The target is RPABC3, a subunit shared by DNA-directed RNA polymerases I, II and III, here from an asterid plant.

Target sequence: MAQLYFDDVIKVHEIDDKKYDKVSRIKAQSEELDMSLVLDVNTEIYPICVKDRFRMVLSKSLYPDGSAVTELNPQDQKKSLADKFEYVMHGLLYKMSEDTSGRDPSAEVYISFGGLQMMLKGNPTKIGKYNVDEKLFLLMRRL

The binder is a nanobody with this starting sequence: DVQLVESGGGLVQPGGSLRLSCAASESISRMFAMAWYRQGPGEQRELVAVIYSSGSTSYADSVKGRFTISRDNAKNMVYLLMSNLRPEDTAVYYCNRGDDDPWGQGTQVTVSS

This is the structural model for those sequences.
Amino acid sequence: MAQLYFDDVIKVHEIDDKKYDKVSRIKAQSEELDMSLVLDVNTEIYPICVKDRFRMVLSKSLYPDGSAVTELNPQDQKKSLADKFEYVMHGLLYKMSEDTSGRDPSAEVYISFGGLQMMLKGNPTKIGKYNVDEKLFLLMRRL
Amino acid sequence: DVQLVESGGGLVQPGGSLRLSCAASESISRMFAMAWYRQGPGEQRELVAVIYSSGSTSYADSVKGRFTISRDNAKNMVYLLMSNLRPEDTAVYYCNRGDDDPWGQGTQVTVSS
């Protein structure tokens, strides 16, 4: 069974494109999970505007049955999860932390996609599946 | 999927104590957070306590000072020590690492004179 760690619609409310020439840092909020997101995106190839909405997925595998992508056993006849999306990155979950000092506790998840950074922040009960050192695919499709 | 089995519930008088146990089918040492929830009669399930891999904890206001969550990575167990129990603590108690995993059967705690 495919392991979806995140599947929600995000809405972009801020873009910073001055730090890097081909990369923009977006800030967005998820609609159902109520998580905040900071994400670096290659906006040279995937342009993004404030108020854009995307379906965003974090998944362990590109295949619905959970099978891994291997060079020895390609799944040419199976539909990849990536076929339904426009922008795909593969990265490493390298840090998780909690903040219990405020009124409501929060948890943060950090993923690096070859140097492009992602941070998800929200209710600790929404990140129960996430583990440090896991590799995840980020998939996005404009709505 | 992780399977979690709750136990240790029972009938207790007001002011009494109980220790609930949660046995996990996978190692809890790799889990970022484990939590206890409860659901009273006709009520929605509510978060009671969380313990993080760092050892940090958080509690619902209604149980602060009375309940203690703990974990034993060697035994693969999470515990909820409940003290000074009140009738309003009556509920089915569940453990889970997050609310997107399947829920177990839970364990009934009944506080009644």

The site on the target combines strand residues M96 to E98 and A107, the loop between them, a helical turn at P124 to K126, and the loop that follows. Numbering runs sequentially along each chain, not by an antibody scheme. All structures and binding effects here are computed, not measured. Each design adds one mutation to the parent sequence, meaning the best sequence so far.

The binder's R97, in CDR3, rests against target G128 and K129. Does R to T at position 97 leave binding intact?

Result: No, it is predicted to impair binding severely. No reliable bound arrangement emerges. Threonine is probably too short and lacks the charged tip that arginine offers this loop.

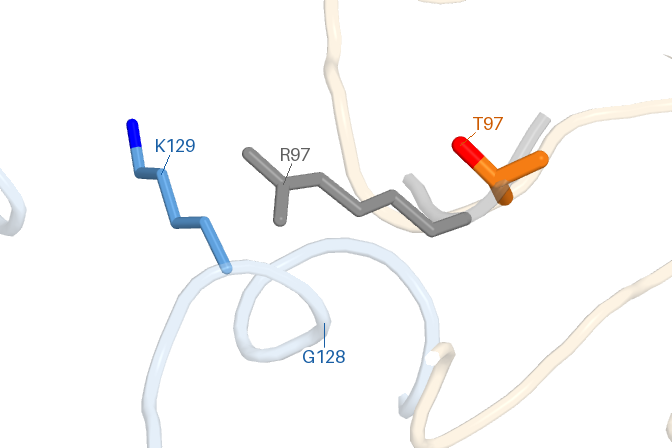
R to T at position 97, with the old side chain gray, the new one orange, and target G128 and K129 blue. Throughout, dashed lines are the polar contacts of just the one model drawn; the text counts only contacts that most of the models share.

In CDR2, the binder's S54 hydrogen-bonds to target E98. Is the design with S to Q at position 54 a stronger binder?

Result: No, it is predicted to be much weaker, and its placement on the target is uncertain. Glutamine can also donate hydrogen bonds, so its extra length is the likelier problem.

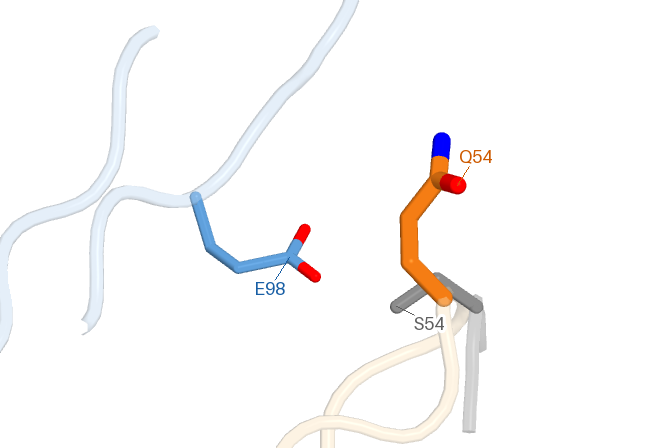
S to Q at position 54, shown with target E98.

The binder's D101, in CDR3, only grazes target K129. True or false: relative to the parent sequence, D to E at position 101 would favor binding.

Result: True, predicted binding improves, and this design becomes the parent sequence. E101 lies against target G128 and K129 and forms a salt bridge with the lysine. The binder's D100 also gains hydrogen bonds with both residues. The extra methylene probably brings the negative charge within reach of the lysine.

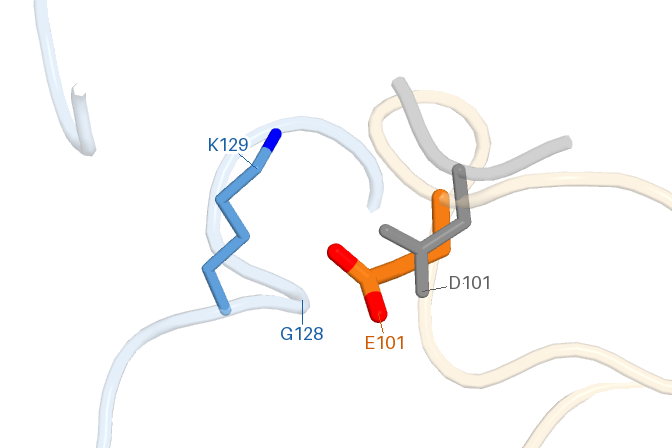
D to E at position 101, shown with target G128 and K129.

The binder's D100, in CDR3, now touches target K126 and G128, hydrogen-bonds to the G128 backbone, and uses its own backbone to bond with K129. Does D to G at position 100 leave binding intact?

Result: No, predicted binding falls sharply, with no dependable model of the complex. Losing the carboxylate and making CDR3 more flexible could both contribute.

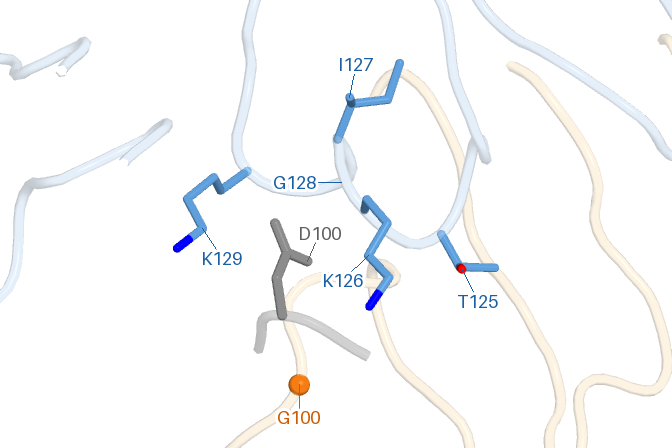
D to G at position 100, shown with target T125 through K129.

D to N at position 100 puts a neutral amide in place of the same acid beside target K126, G128 and K129. Is this design a stronger binder?

Result: No, it is predicted to be far weaker. N100 touches only target K129, while the binder's L47 and D99 lose packing against the target's helical turn. Since asparagine is close to aspartate in size, the carboxylate itself seems to matter.

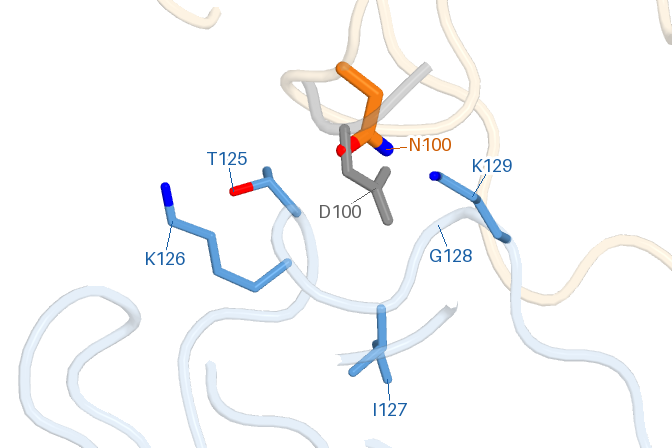
D to N at position 100, shown with target T125 through K129.

The binder's D99, in CDR3, lies against target T125 and K126, with a backbone-to-backbone hydrogen bond to the first and a salt bridge to the second. True or false: D to L at position 99 would favor binding.

Result: False; it is predicted to disfavor binding strongly, and the nanobody cannot be placed with confidence. Leucine cannot form the salt bridge and probably suits this polar spot poorly.

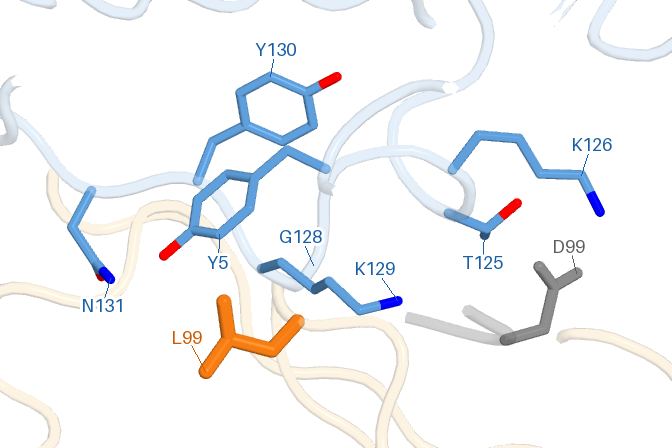
D to L at position 99, laid onto the parent's pose, with target residues including T125 and K126.

In the current parent sequence, the binder's R97 touches target G128 and K129 and hydrogen-bonds to the G128 backbone and to N131. Does R to L at position 97 leave binding intact?

Result: No, modelled binding is greatly impaired. The backbones of binder L97, M31 and F32 make new hydrogen bonds to the target loop, but binder D99 and D100 lose contacts. The new bonds apparently cannot replace arginine's long, polar side chain, which threonine also lacks.

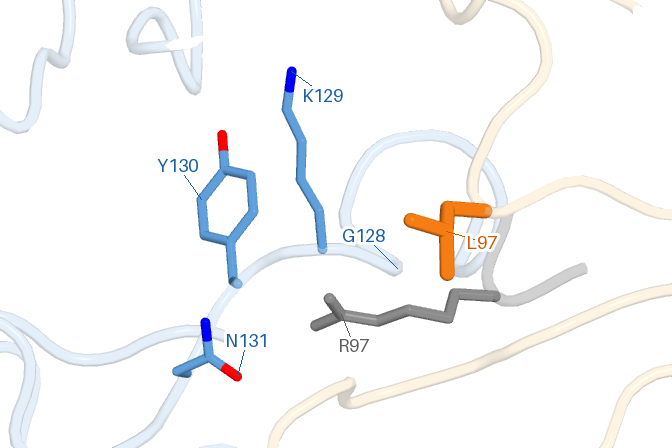
R to L at position 97, shown with target G128 through N131.

D to S at position 100 puts a small hydroxyl side chain where the binder's aspartate meets target K126, G128 and K129. Is this design a stronger binder?

Result: No, it is expected to be much weaker. S100 makes no lasting contact, and binder R97 and D99 lose contacts too. Taken with glycine and asparagine, this suggests that the aspartate helps hold its CDR3 neighbors in place.

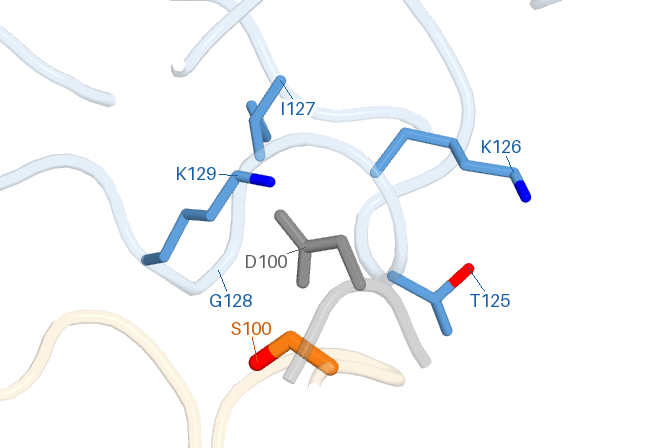
D to S at position 100, shown with target T125 through K129.

The binder's S58, in CDR2, just brushes target P105. True or false: S to P at position 58 would favor binding.

Result: False; computed binding is far worse. P58 hardly reaches target T100, binder S56 loses its hydrogen bond to target E98, and framework residues Y37 and L47 leave target T125. Proline, rigid and lacking a backbone NH, may distort this part of the nanobody.

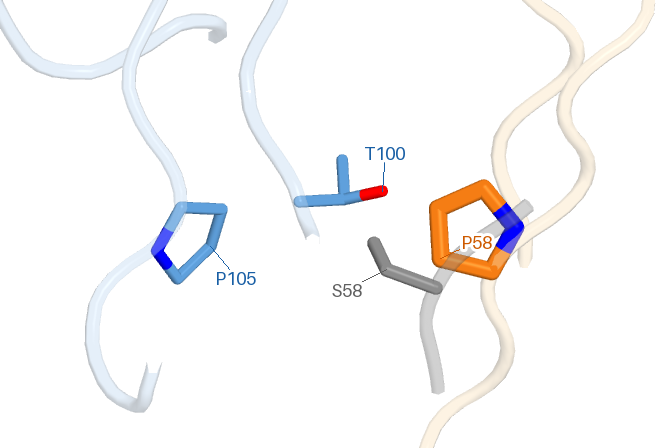
S to P at position 58, shown with target T100 and P105.

D to E at position 99 lengthens the binder acid that meets target T125 and K126. Does it leave binding intact?

Result: No, it is predicted to impair binding. E99 keeps the backbone bond and salt bridge, but binder Y37 leaves target T125. Binder D100 shifts onto target K129, losing its K126 contact and G128 hydrogen bond. The added length may displace neighboring residues.

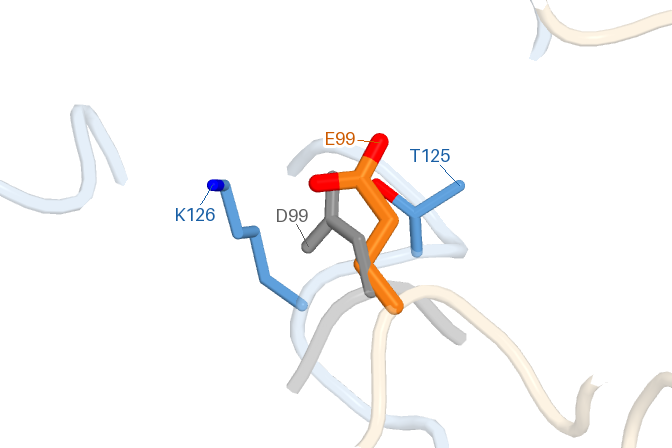
D to E at position 99, shown with target T125 and K126.

The binder's Y52, in CDR2, nestles against target E98, T100 and P124. Is the design with Y to R at position 52 a stronger binder?

Result: No, it is predicted to be far weaker, with no trustworthy bound structure. Arginine could in principle pair with target E98, but this patch seems to prefer the broad surface of a ring.

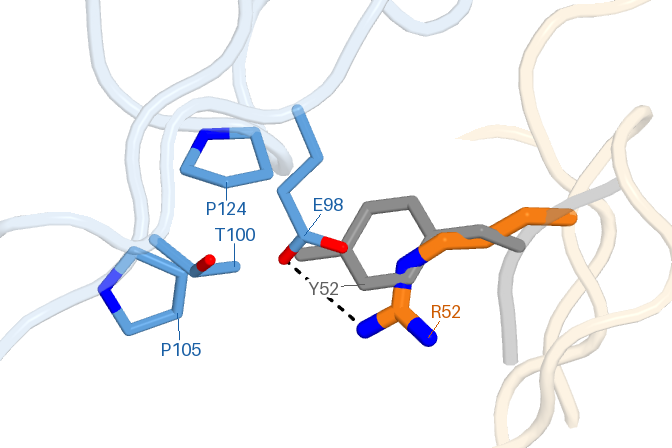
Y to R at position 52, shown with target E98, T100, P105 and P124.

D to N at position 99 keeps the shape of the binder side chain beside target T125 and K126 while removing its charge. True or false: this mutation would favor binding.

Result: False; it is expected to disfavor binding heavily, and no clear binding mode appears. The milder effect of glutamate suggests that negative charge near target K126 matters more than exact size.

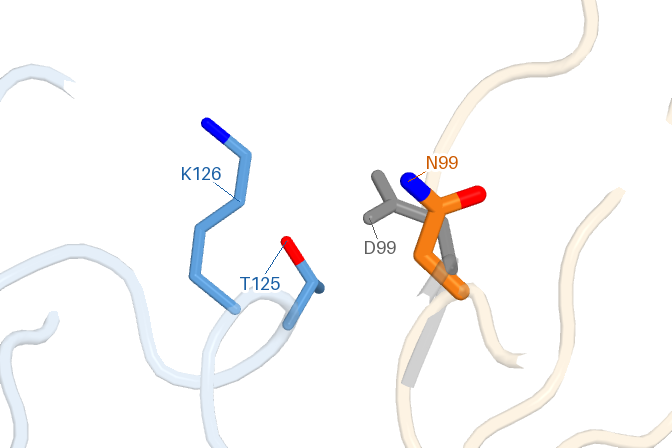
D to N at position 99, shown with target T125 and K126.

The binder's D99 bonds to target T125 through its backbone and to K126 through its side chain. Does D to P at position 99 leave binding intact?

Result: No, predicted binding is severely impaired, and the complex is poorly defined. Proline restricts the backbone, though the missing charge, as with leucine and asparagine, may be explanation enough.

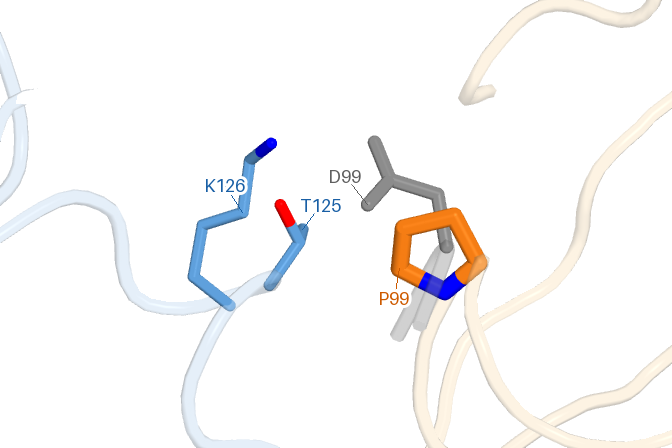
D to P at position 99, shown with target T125 and K126.

Y to V at position 52 replaces the binder ring that meets target E98, T100 and P124 with a small, branched side chain. Is this design a stronger binder?

Result: No, it is modelled as weaker. V52 touches target E98, P105 and P124. Binder S58 gains a hydrogen bond to target D104, but binder S56 loses its bond to target E98, and binder K64 approaches the like-charged target R103. Valine seems to preserve some packing, unlike arginine, while letting the interface shift.

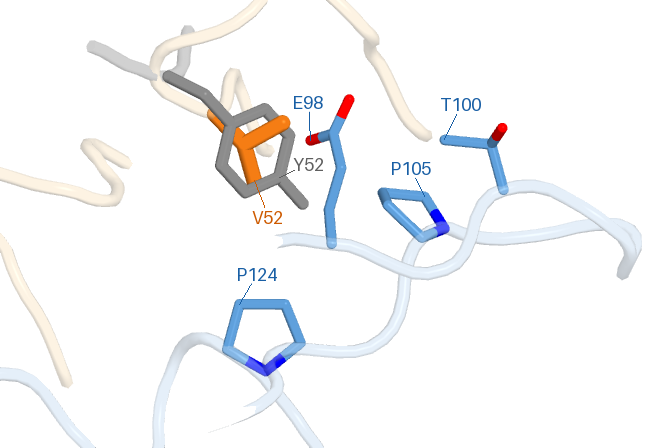
Y to V at position 52, shown with target E98, T100, P105 and P124.

S to R at position 54 puts a positive charge where the binder's serine hydrogen-bonds to target E98. True or false: this mutation would favor binding.

Result: False; predicted binding drops steeply. R54 only skims target S97 and E98, forming no salt bridge, and binder D61, D100 and E101 lose contacts. As with glutamine, a long side chain seems ill suited to this short-range hydrogen bond.

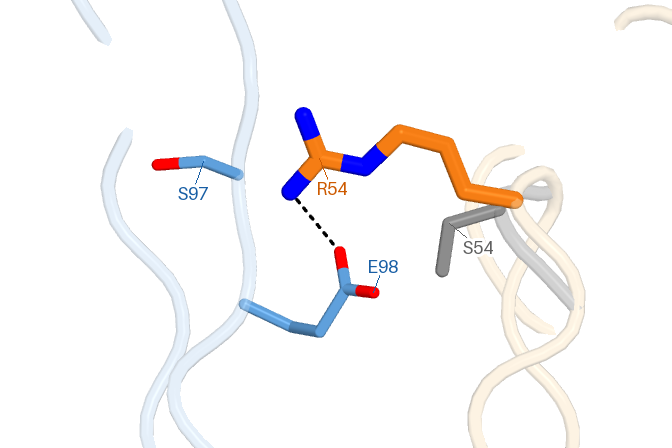
S to R at position 54, shown with target S97 and E98.

The binder's A33, in CDR1, has no consistent contact with the target. Does A to L at position 33 leave binding intact?

Result: Yes, and it improves predicted binding, so this design becomes the parent sequence, with E101 retained. L33 reaches target P124 and G128. Binder Y37 loses its packing against target T125, as does binder D99 against T125 and K126. Leucine probably fills space that alanine leaves empty, outweighing those losses.

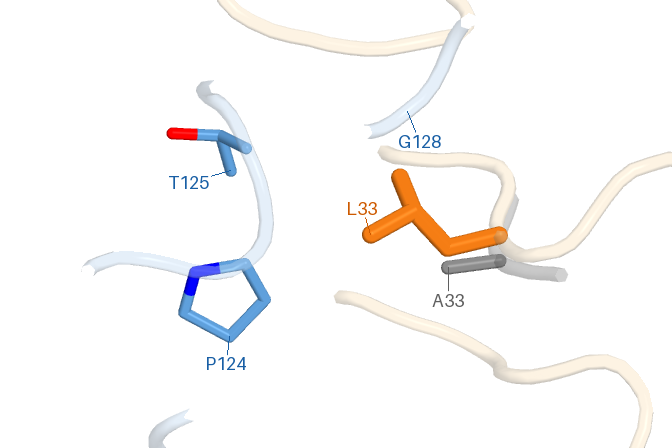
A to L at position 33, shown with target P124, T125 and G128.

The binder's F32, in CDR1, sits against target M96, S97, E98, A107 and I127. Is the design with F to D at position 32 a stronger binder?

Result: No, it is predicted to be much weaker and finds no convincing position on the target. The likely cause is trading a ring for a charge on a largely hydrophobic patch, beside the target's acidic E98.

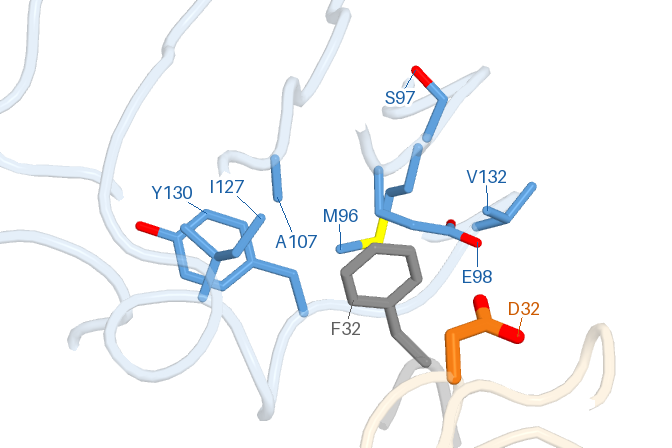
F to D at position 32, laid onto the parent's pose, with target residues including M96, E98, A107 and I127.

With L33 in place, the binder's D99 keeps its backbone bond to target T125 and its salt bridge to K126. True or false: relative to this parent sequence, D to E at position 99 would favor binding.

Result: False; predicted binding is about the same, and the parent sequence stays. E99 touches and hydrogen-bonds to target T125 and keeps the salt bridge, while binder D100 loses one with target K129. The same mutation is unfavorable with A33, so L33 seems to make the longer acid tolerable, although the contacts do not show how.

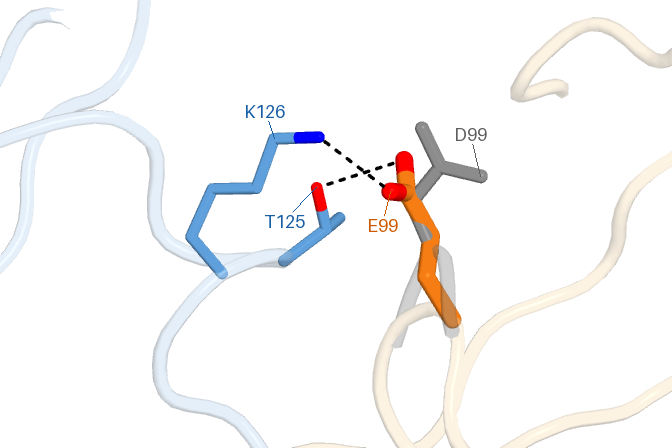
D to E at position 99, shown with target T125 and K126.

The best design overall combines D to E at position 101 with A to L at position 33. Its predicted binding is far better than that of the start, and its interface is modelled with moderate confidence.

Final sequence: DVQLVESGGGLVQPGGSLRLSCAASESISRMFLMAWYRQGPGEQRELVAVIYSSGSTSYADSVKGRFTISRDNAKNMVYLLMSNLRPEDTAVYYCNRGDDEPWGQGTQVTVSS

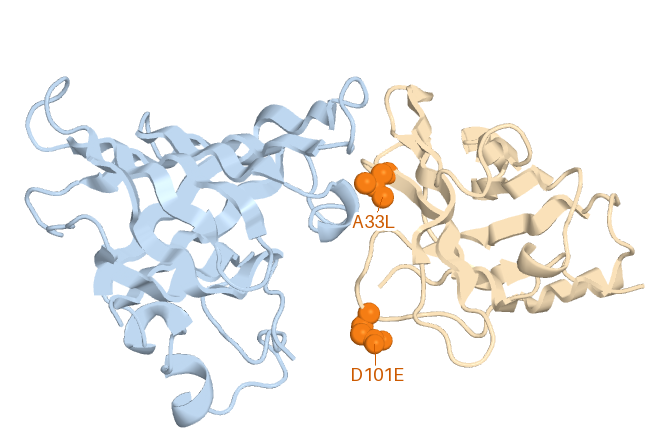
The final complex, with the target pale blue, the binder pale orange, and binder L33 and E101 as orange spheres.

Against this target, the predictions favor nonpolar packing from CDR1 and CDR2: an aromatic F32 on the patch around target M96, A107 and I127, a leucine at position 33 reaching target P124 and G128, and the Y52 ring against target E98, T100 and P124. The small hydroxyl side chains of binder S54 and S56 supply hydrogen bonds to target E98, and framework L47 touches target T125, though positions 47 and 56 are untested.

In CDR3, the predictions favor arginine at position 97 for target G128 and N131, an acid at 99 for target K126, and aspartate at 100 for target K129. Glutamate is favored over aspartate at 101, although its own salt bridge is not among the final design's contacts. They argue against neutral residues at binder positions 97, 99 and 100, long side chains at 54, proline at 58, and giving up the rings at 32 and 52, especially for a charge.